# Interface mutations in a minibinder against an Acidobacteriota esterase

The starting design was a 77-residue helical minibinder that rested mainly through helices 1 and 4 on its target, an esterase from Acidobacteriota. All structures and binding changes described here were computational predictions rather than experimental observations.

Target sequence: MNRILYLHGFASSPASSKARFFAQYLRDRGATVDIPDLAAGDFENLTLTSQLEVIERAAAGEPAVLIGSSMGGYLAAIYAQYHPEVARLILLAPAFCFARRWAERLGEKAMAEWRDAGTINVFHYGENRARSLAYSLFEDARQFPDYPDVRQPALIFHGKHDDIVPAQFSVEFAATHPNARLEIVDSGHELINVLDYMAPKVGEFLLTD

Starting design: SEHPAIAYLRELKERYPEEVREVFRKYRAWYEENGGRYVQALREALEGANALVSDAVFHLVDQGVDLRPYLDELLAR

Structure prediction before any mutation:
Amino acid sequence: MNRILYLHGFASSPASSKARFFAQYLRDRGATVDIPDLAAGDFENLTLTSQLEVIERAAAGEPAVLIGSSMGGYLAAIYAQYHPEVARLILLAPAFCFARRWAERLGEKAMAEWRDAGTINVFHYGENRARSLAYSLFEDARQFPDYPDVRQPALIFHGKHDDIVPAQFSVEFAATHPNARLEIVDSGHELINVLDYMAPKVGEFLLTD
Amino acid sequence: SEHPAIAYLRELKERYPEEVREVFRKYRAWYEENGGRYVQALREALEGANALVSDAVFHLVDQGVDLRPYLDELLAR
């Protein structure tokens, strides 16, 4: 039986439709699936480090498979770099180069206001409301590598129309990680329209010895 | 009732008025040309836009919310 941690994306939650879909699919096939709340009830002070601490507590030092979406995919790669007991990764539109891309997407004006005010309001899609977010997320994120050194088998799906995290970032990751298999699919960032395509491939990947 | 992300867009308009107007000019043009179809064309048109604004717009569009009733308000100076 596989023990699986599903790592949700930024401003999402364990209740996300993508998380629920994979949890149901894999549980129906005998897996144990946990979906930790990476914000741990403190979204305002969210950092990559705080989320990695949640992952470490959920993993409890035991072998696990990580499925990560977007920022959760980036966190899965970081965690796996330092935790050889992670058996395999499934990465869904992983948010590689997180700090650089966040700064570029937000732009200089908003970044300066975030730094100067200490917080910025973002829409939390899991809670369906605006939430305050501390600048410490960006300060913390800069300490992590753009492309974590993942040595475990990895299966990556990335939408070719992804305008939040361009698929080229996963192409670049795969080019330097022969342990990674990348599938570019006809989808955007959320991969919702390809869930039924991905699920059996994820299941087969988990059954490979 | 009004989707909660609309109130967030109003907050963004107070903070980033030109960025909101830029996104909503492109939304209007896209809707006029495509009738709300071909969402990928909107995603391409909003590449490089303020991420807080564009992400909120896509969330609303993906949930089937028609943003045309808000155009006068969001495009206003």
């Amino acid at each position: 039986m596989n023990r699986i941690l599903y790592l949700h994306g930024f401003a999402s939650s364990p209740a996300s439709s993508k998380a629920r879909f994979f949890a149901q699919y894999l549980r129906d096939r005998g897996a144990t699936v946990d979906i930790p709340d990476l914000a741990a009830g403190d979204f305002e002070n969210l950092t990559l480090t705080s989320q990695l601490e949640v992952i470490e507590r959920a993993a409890a030092g035991e072998p696990a498979v990580l499925i990560g979406s977007s920022m959760g995919g980036y966190l899965a790669a970081i965690y796996a770099q330092y935790h050889p007991e992670v058996a395999r990764l499934i990465l869904l539109a992983p948010a590689f180069c997180f700090a650089r891309r966040w700064a570029e997407r937000l732009g200089e004006k908003a970044m300066a206001e975030w730094r100067d005010a200490g917080t910025i309001n973002v829409f939390h899609y899991g809670e369906n409301r605006a939430r305050s977010l501390a600048y410490s997320l960006f300060e913390d994120a800069r300490q992590f590598p753009d492309y974590p050194d993942v040595r475990q088998p990895a299966l990556i799906f990335h939408g070719k129309h992804d305008d939040i995290v361009p698929a080229q970032f996963s192409v670049e990751f795969a080019a330097t990680h022969p342990n990674a298999r990348l599938e570019i699919v006809d989808s955007g960032h959320e991969l919702i329209n390809v869930l039924d395509y991905m699920a059996p491939k994820v299941g087969e990947f988990l059954l490979t010895d | 009732s009004e989707h909660p992300a609309i109130a967030y867009l109003r907050e963004l308009k107070e903070r980033y008025p030109e960025e909101v107007r830029e996104v909503f000019r492109k939304y209007r043009a896209w809707y006029e040309e495509n009738g709300g179809r071909y969402v990928q064309a909107l995603r391409e048109a909003l590449e490089g836009a303020n991420a807080l604004v564009s992400d909120a717009v896509f969330h609303l569009v993906d949930q089937g919310v028609d943003l045309r009733p808000y155009l006068d308000e969001l495009l206003a100076r």

Binder helix 1 lay along a target strand, with Pro4, Ala5 and Tyr8 around target Phe123 and Glu11 hydrogen-bonded to target Asn121. On binder helix 4, Ala51 and Asp55 engaged target Arg105, Leu52 met a hydrophobic patch, and His59 leaned on target Tyr125. Helix 3 reached target His161 and Asp163.

Each mutant was compared with the parent sequence, the best design at that point. Residues belong to the binder unless marked as the target's.

## Contacts along the target strand

The first mutant combined alanine 5 to arginine with tyrosine 8 to serine. Ala5 had touched target Phe123, while Tyr8 had covered target Asn121, Val122, Phe123 and Ala130 and hydrogen-bonded to the strand's backbone. The predicted call was far worse. No reliable bound structure emerged; losing the ring or adding a bulky charge could each have been responsible.

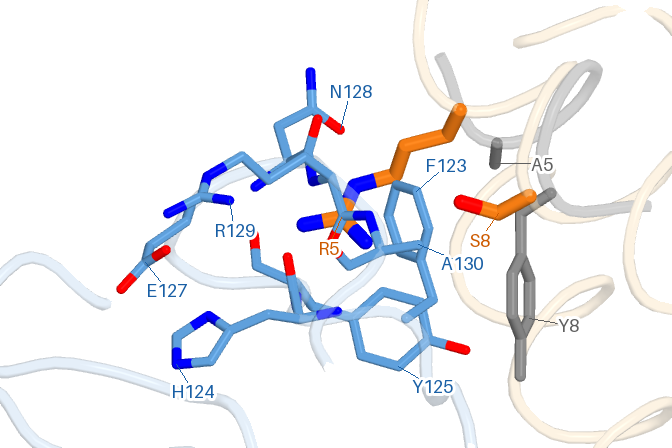
Alanine 5 to arginine and tyrosine 8 to serine, overlaid on the parent pose near target Phe123, Tyr125 and Ala130, with old side chains gray, new ones orange and target residues blue. The close-ups each come from a single predicted structure, whose polar contacts are dashed; the discussion ignores those that don't recur across predictions.

Proline 4 to glutamine changed a residue resting against target Phe123 and Asn128. The computed binding call was a loss. Gln4 kept only the contact with target Phe123, which His59 now also touched. The compact proline ring probably fitted this site better than a flexible amide.

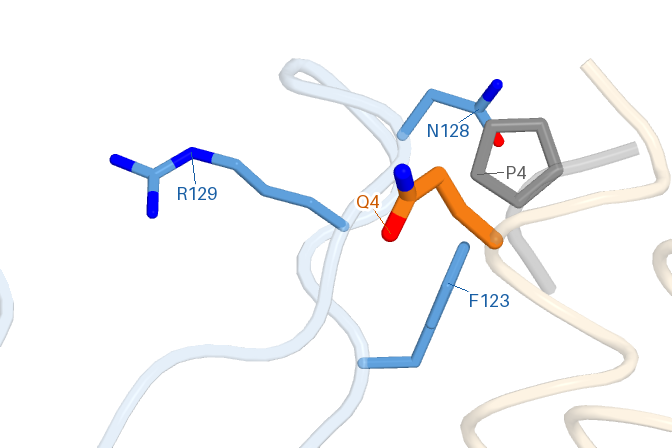
Proline 4 to glutamine beside target Phe123, Asn128 and Arg129.

Leucine 52 to isoleucine altered the helix 4 side chain lying against target Leu106 and Ile120. The predicted effect on binding was strongly negative. The mutant could not be placed reliably. Since both residues are similarly hydrophobic, branching nearer the backbone may have spoiled the fit.

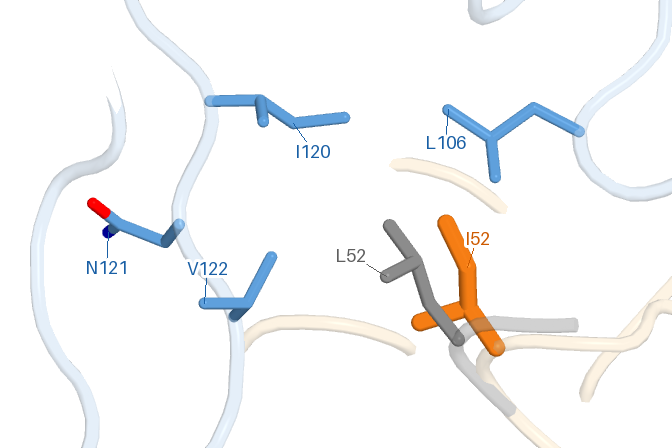
Leucine 52 to isoleucine with target Leu106, Ile120 and Val122.

Alanine 56 to tyrosine enlarged a helix 4 residue that had only grazed target Tyr125. Taken alone, this mutant was expected to bind far less tightly than the parent sequence. Its binding mode was unresolved, perhaps because the ring had no room.

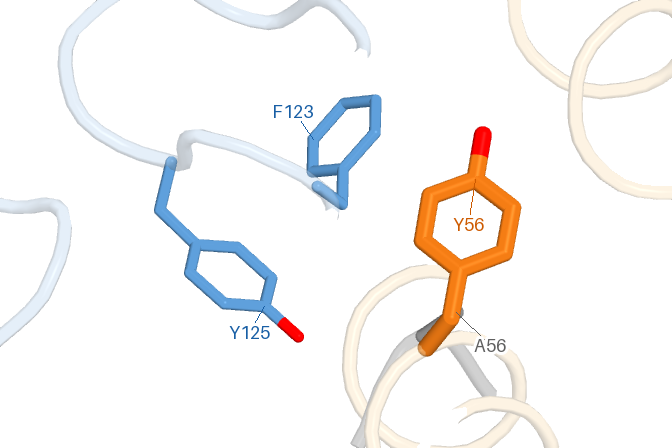
Alanine 56 to tyrosine near target Phe123 and Tyr125.

Alanine 5 to methionine, beside target Phe123, was paired with glutamine 40 to histidine, where helix 3 had met target His161. The modelled interface was plausibly more stable, and this mutant became the parent sequence. Met5 reached both target Phe123 and Tyr125, whereas His40 made no lasting contact. Wider hydrophobic packing offered a likely explanation, although neither mutation was tested alone.

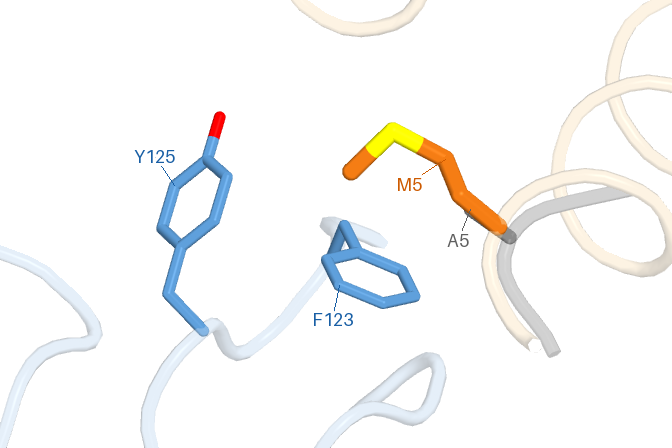
Alanine 5 to methionine with target Phe123 and Tyr125.

## The loop before helix 4 and the hydrophobic patches

Alanine 49 to glutamate affected a loop residue that had brushed target Arg105. Relative to the parent sequence, it left the predicted association essentially unaltered and was not retained. Glu49 likewise only brushed the arginine, apparently forming no useful salt bridge.

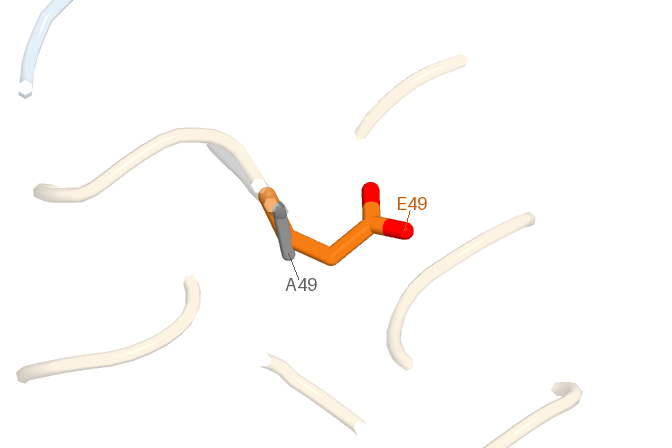
Alanine 49 to glutamate, with no target residue near enough to draw.

Methionine 5 to phenylalanine accompanied arginine 43 to phenylalanine. Met5 had spanned target Phe123 and Tyr125, and Arg43 on helix 3 had formed a salt bridge with target Asp163. The computed call was far worse. No dependable complex was obtained, which could have reflected a rigid ring at position 5, the missing charge at 43, or both.

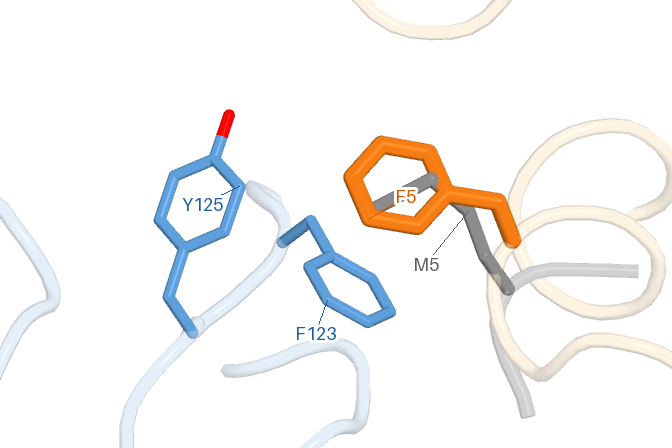
Methionine 5 to phenylalanine beside target Phe123 and Tyr125.

Methionine 5 to tryptophan and leucine 52 to tyrosine replaced the residues covering target Phe123 and Tyr125, and target Leu106 and Ile120, respectively. The predicted binding call was a large loss. The binder found no well-defined position. Crowding at either patch was plausible, but the two effects could not be separated.

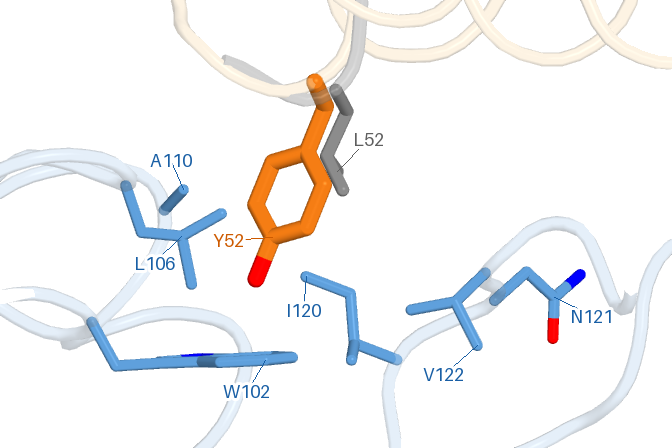
Leucine 52 to tyrosine, overlaid on the parent pose near target Trp102, Leu106 and Ile120.

## The polar rim and neighbouring side chains

Arginine 15 to lysine changed the helix 1 residue salt-bridged to target Glu113. The modelled effect on binding was about neutral, and the parent sequence was kept. Lys15 scarcely reached the glutamate, suggesting that a direct bridge was dispensable.

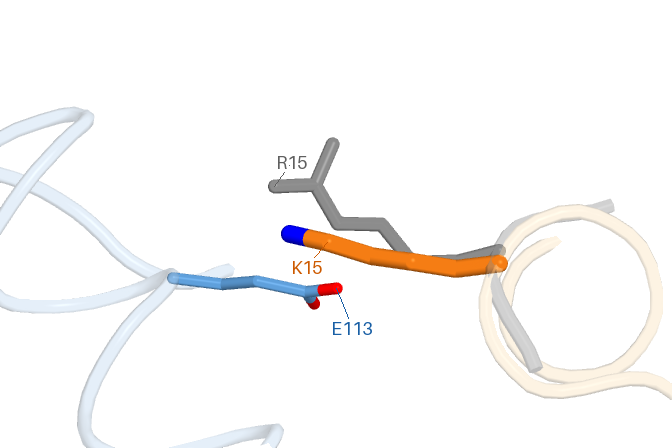
Arginine 15 to lysine opposite target Glu113.

Arginine 15 to phenylalanine placed an aromatic ring at the same salt-bridging position. On its own, this mutant was predicted to bind less tightly than the parent sequence. Like lysine, Phe15 made only marginal contact with target Glu113, so a nearby positive charge may have helped even without close pairing.

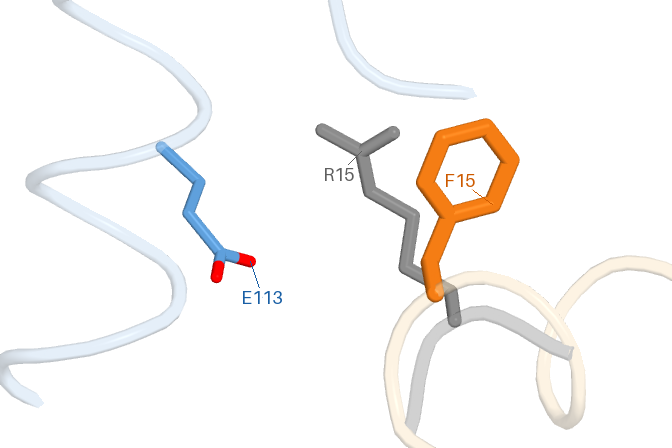
Arginine 15 to phenylalanine opposite target Glu113.

Leucine 52 to phenylalanine enlarged the side chain facing target Leu106 and Ile120. The computed interface was plausibly less stable. Phe52 kept both contacts, but the bridge from Arg15 to target Glu113 disappeared, possibly because the ring shifted the binder.

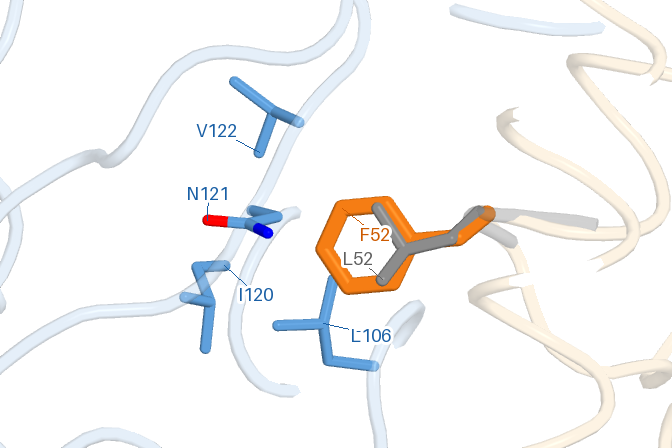
Leucine 52 to phenylalanine with target Leu106, Ile120 and Val122.

Histidine 40 to asparagine replaced a helix 3 residue with no consistent target partner. Relative to the parent sequence, the predicted association hardly changed, and His40 stayed. Asn40 skimmed target His161 and Leu52 lost contact with target Ile120, neither with evident consequence.

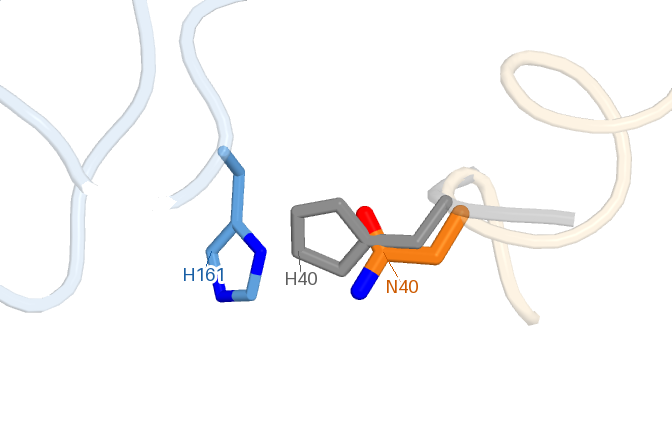
Histidine 40 to asparagine near target His161.

Glutamate 19 to arginine reversed a helix 2 charge that had paired with target Lys109 in the parent sequence. The predicted call was far worse. Arg19 bridged to target Glu113, while Arg15 lost that partner and Tyr16 left target Ala110. Ala51 gained contact with target Leu106, but Arg43 approached the like-charged target Arg105. Disrupted charge pairing probably outweighed the new contacts.

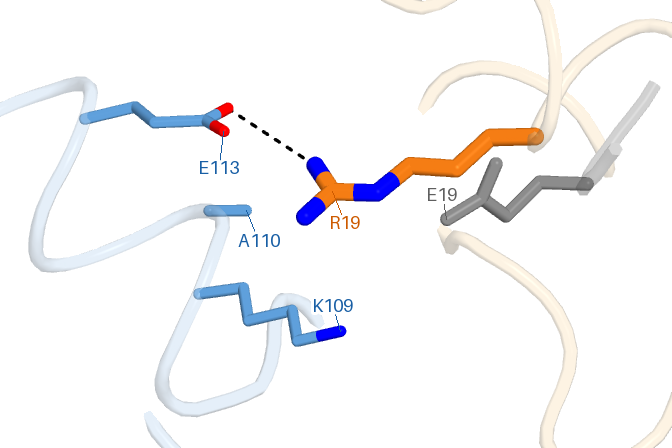
Glutamate 19 to arginine with target Lys109, Ala110 and Glu113.

## Helix 4 and its surroundings

Methionine 5 to isoleucine was combined with aspartate 55 to isoleucine. Met5 had covered target Phe123 and Tyr125, and Asp55 had formed a salt bridge with target Arg105. The computed binding call was a loss. Ile5 kept both aromatic contacts, Ile55 met target Tyr125 and Ile164, and Phe58 reached target Asp163. Ser54 and the Ala51 backbone gained hydrogen bonds to target Arg105. However, the salt bridges of Asp55, Glu19 and Arg43 all disappeared, which may have cost more than the new contacts supplied. Neither mutation's share was isolated.

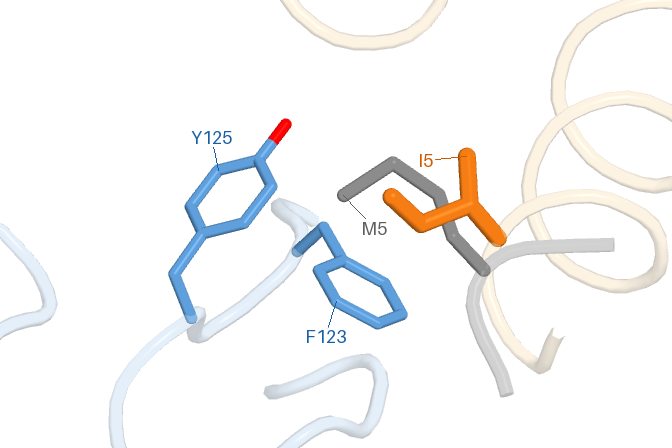
Methionine 5 to isoleucine beside target Phe123 and Tyr125.

Leucine 52 to histidine again changed the contact with target Leu106 and Ile120. The predicted effect on binding was strongly negative. No trustworthy bound arrangement was found. A polar ring probably suited this patch poorly, and the mutants at position 52 together suggested a need for both leucine's shape and its hydrophobicity.

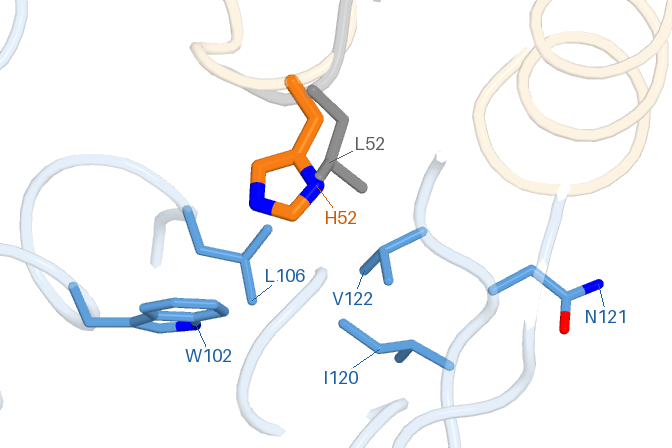
Leucine 52 to histidine near target Trp102, Leu106 and Ile120.

Phenylalanine 58 to methionine altered a helix 4 residue without persistent target contact. Taken alone, this mutant was expected to bind more tightly than the parent sequence, which it replaced. Met58 had no regular partner either, so the contacts did not explain the gain.

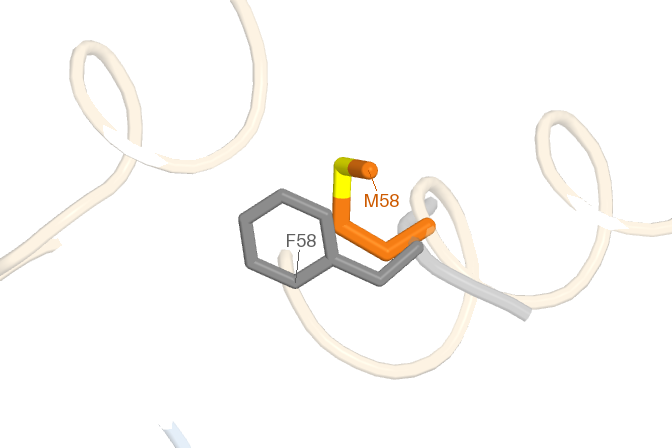
Phenylalanine 58 to methionine, with no target residue near enough to draw.

Asparagine 50 to methionine changed a loop residue just before helix 4 that had not steadily touched the target. The modelled interface was plausibly more stable, and the mutation was kept. Met50 lightly touched target Arg105, Leu106 and Ala110. The backbone hydrogen bond between Ala51 and target Arg105, present in the starting design, returned. The nonpolar side chain may have helped seat the loop against the target helix.

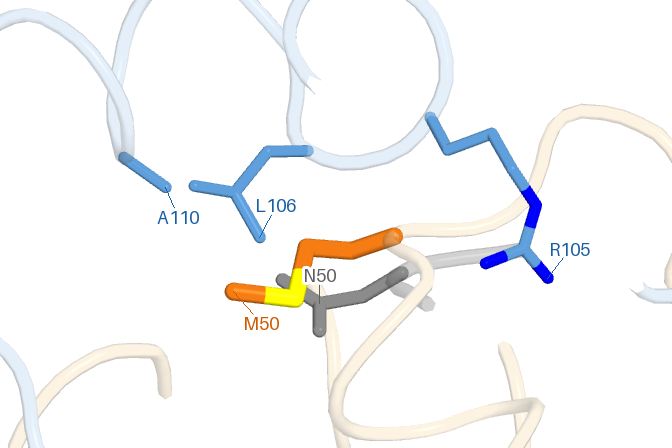
Asparagine 50 to methionine with target Arg105, Leu106 and Ala110.

## The whole interface

The best design carried alanine 5 to methionine, glutamine 40 to histidine, asparagine 50 to methionine and phenylalanine 58 to methionine. It was predicted to bind far better than the starting design, through a well-defined interface.

Final design: SEHPMIAYLRELKERYPEEVREVFRKYRAWYEENGGRYVHALREALEGAMALVSDAVMHLVDQGVDLRPYLDELLAR

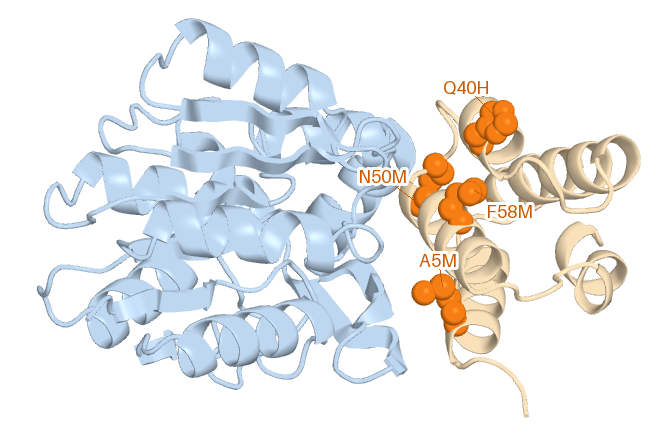
The final complex, with the target pale blue, the binder pale orange and side chains differing from the start as orange spheres.

The predictions favored a binder that fitted two hydrophobic patches closely. Pro4, a flexible Met5, an aromatic Tyr8 and His59 covered the region around target Phe123 and Tyr125, with a small residue at 56. Against target Leu106 and Ile120, leucine at 52 outranked every replacement tried. Polar contacts framed these patches: Glu11 with target Asn121, Tyr16 with target Glu113, Arg43 with target Asp163, and Asp55 and the Ala51 backbone with target Arg105.

The predictions also favored a positive residue at 15, a negative one at 19 and methionines at 50 and 58, while positions 40 and 49 appeared tolerant. They disfavored glutamine at 4, rings or branching near the backbone at 52, bulk at 56 and charge reversal at 19. Aromatic residues or arginine at 5, and removal of Tyr8, Arg43 or Asp55, also fared poorly, although that evidence came only from paired mutations.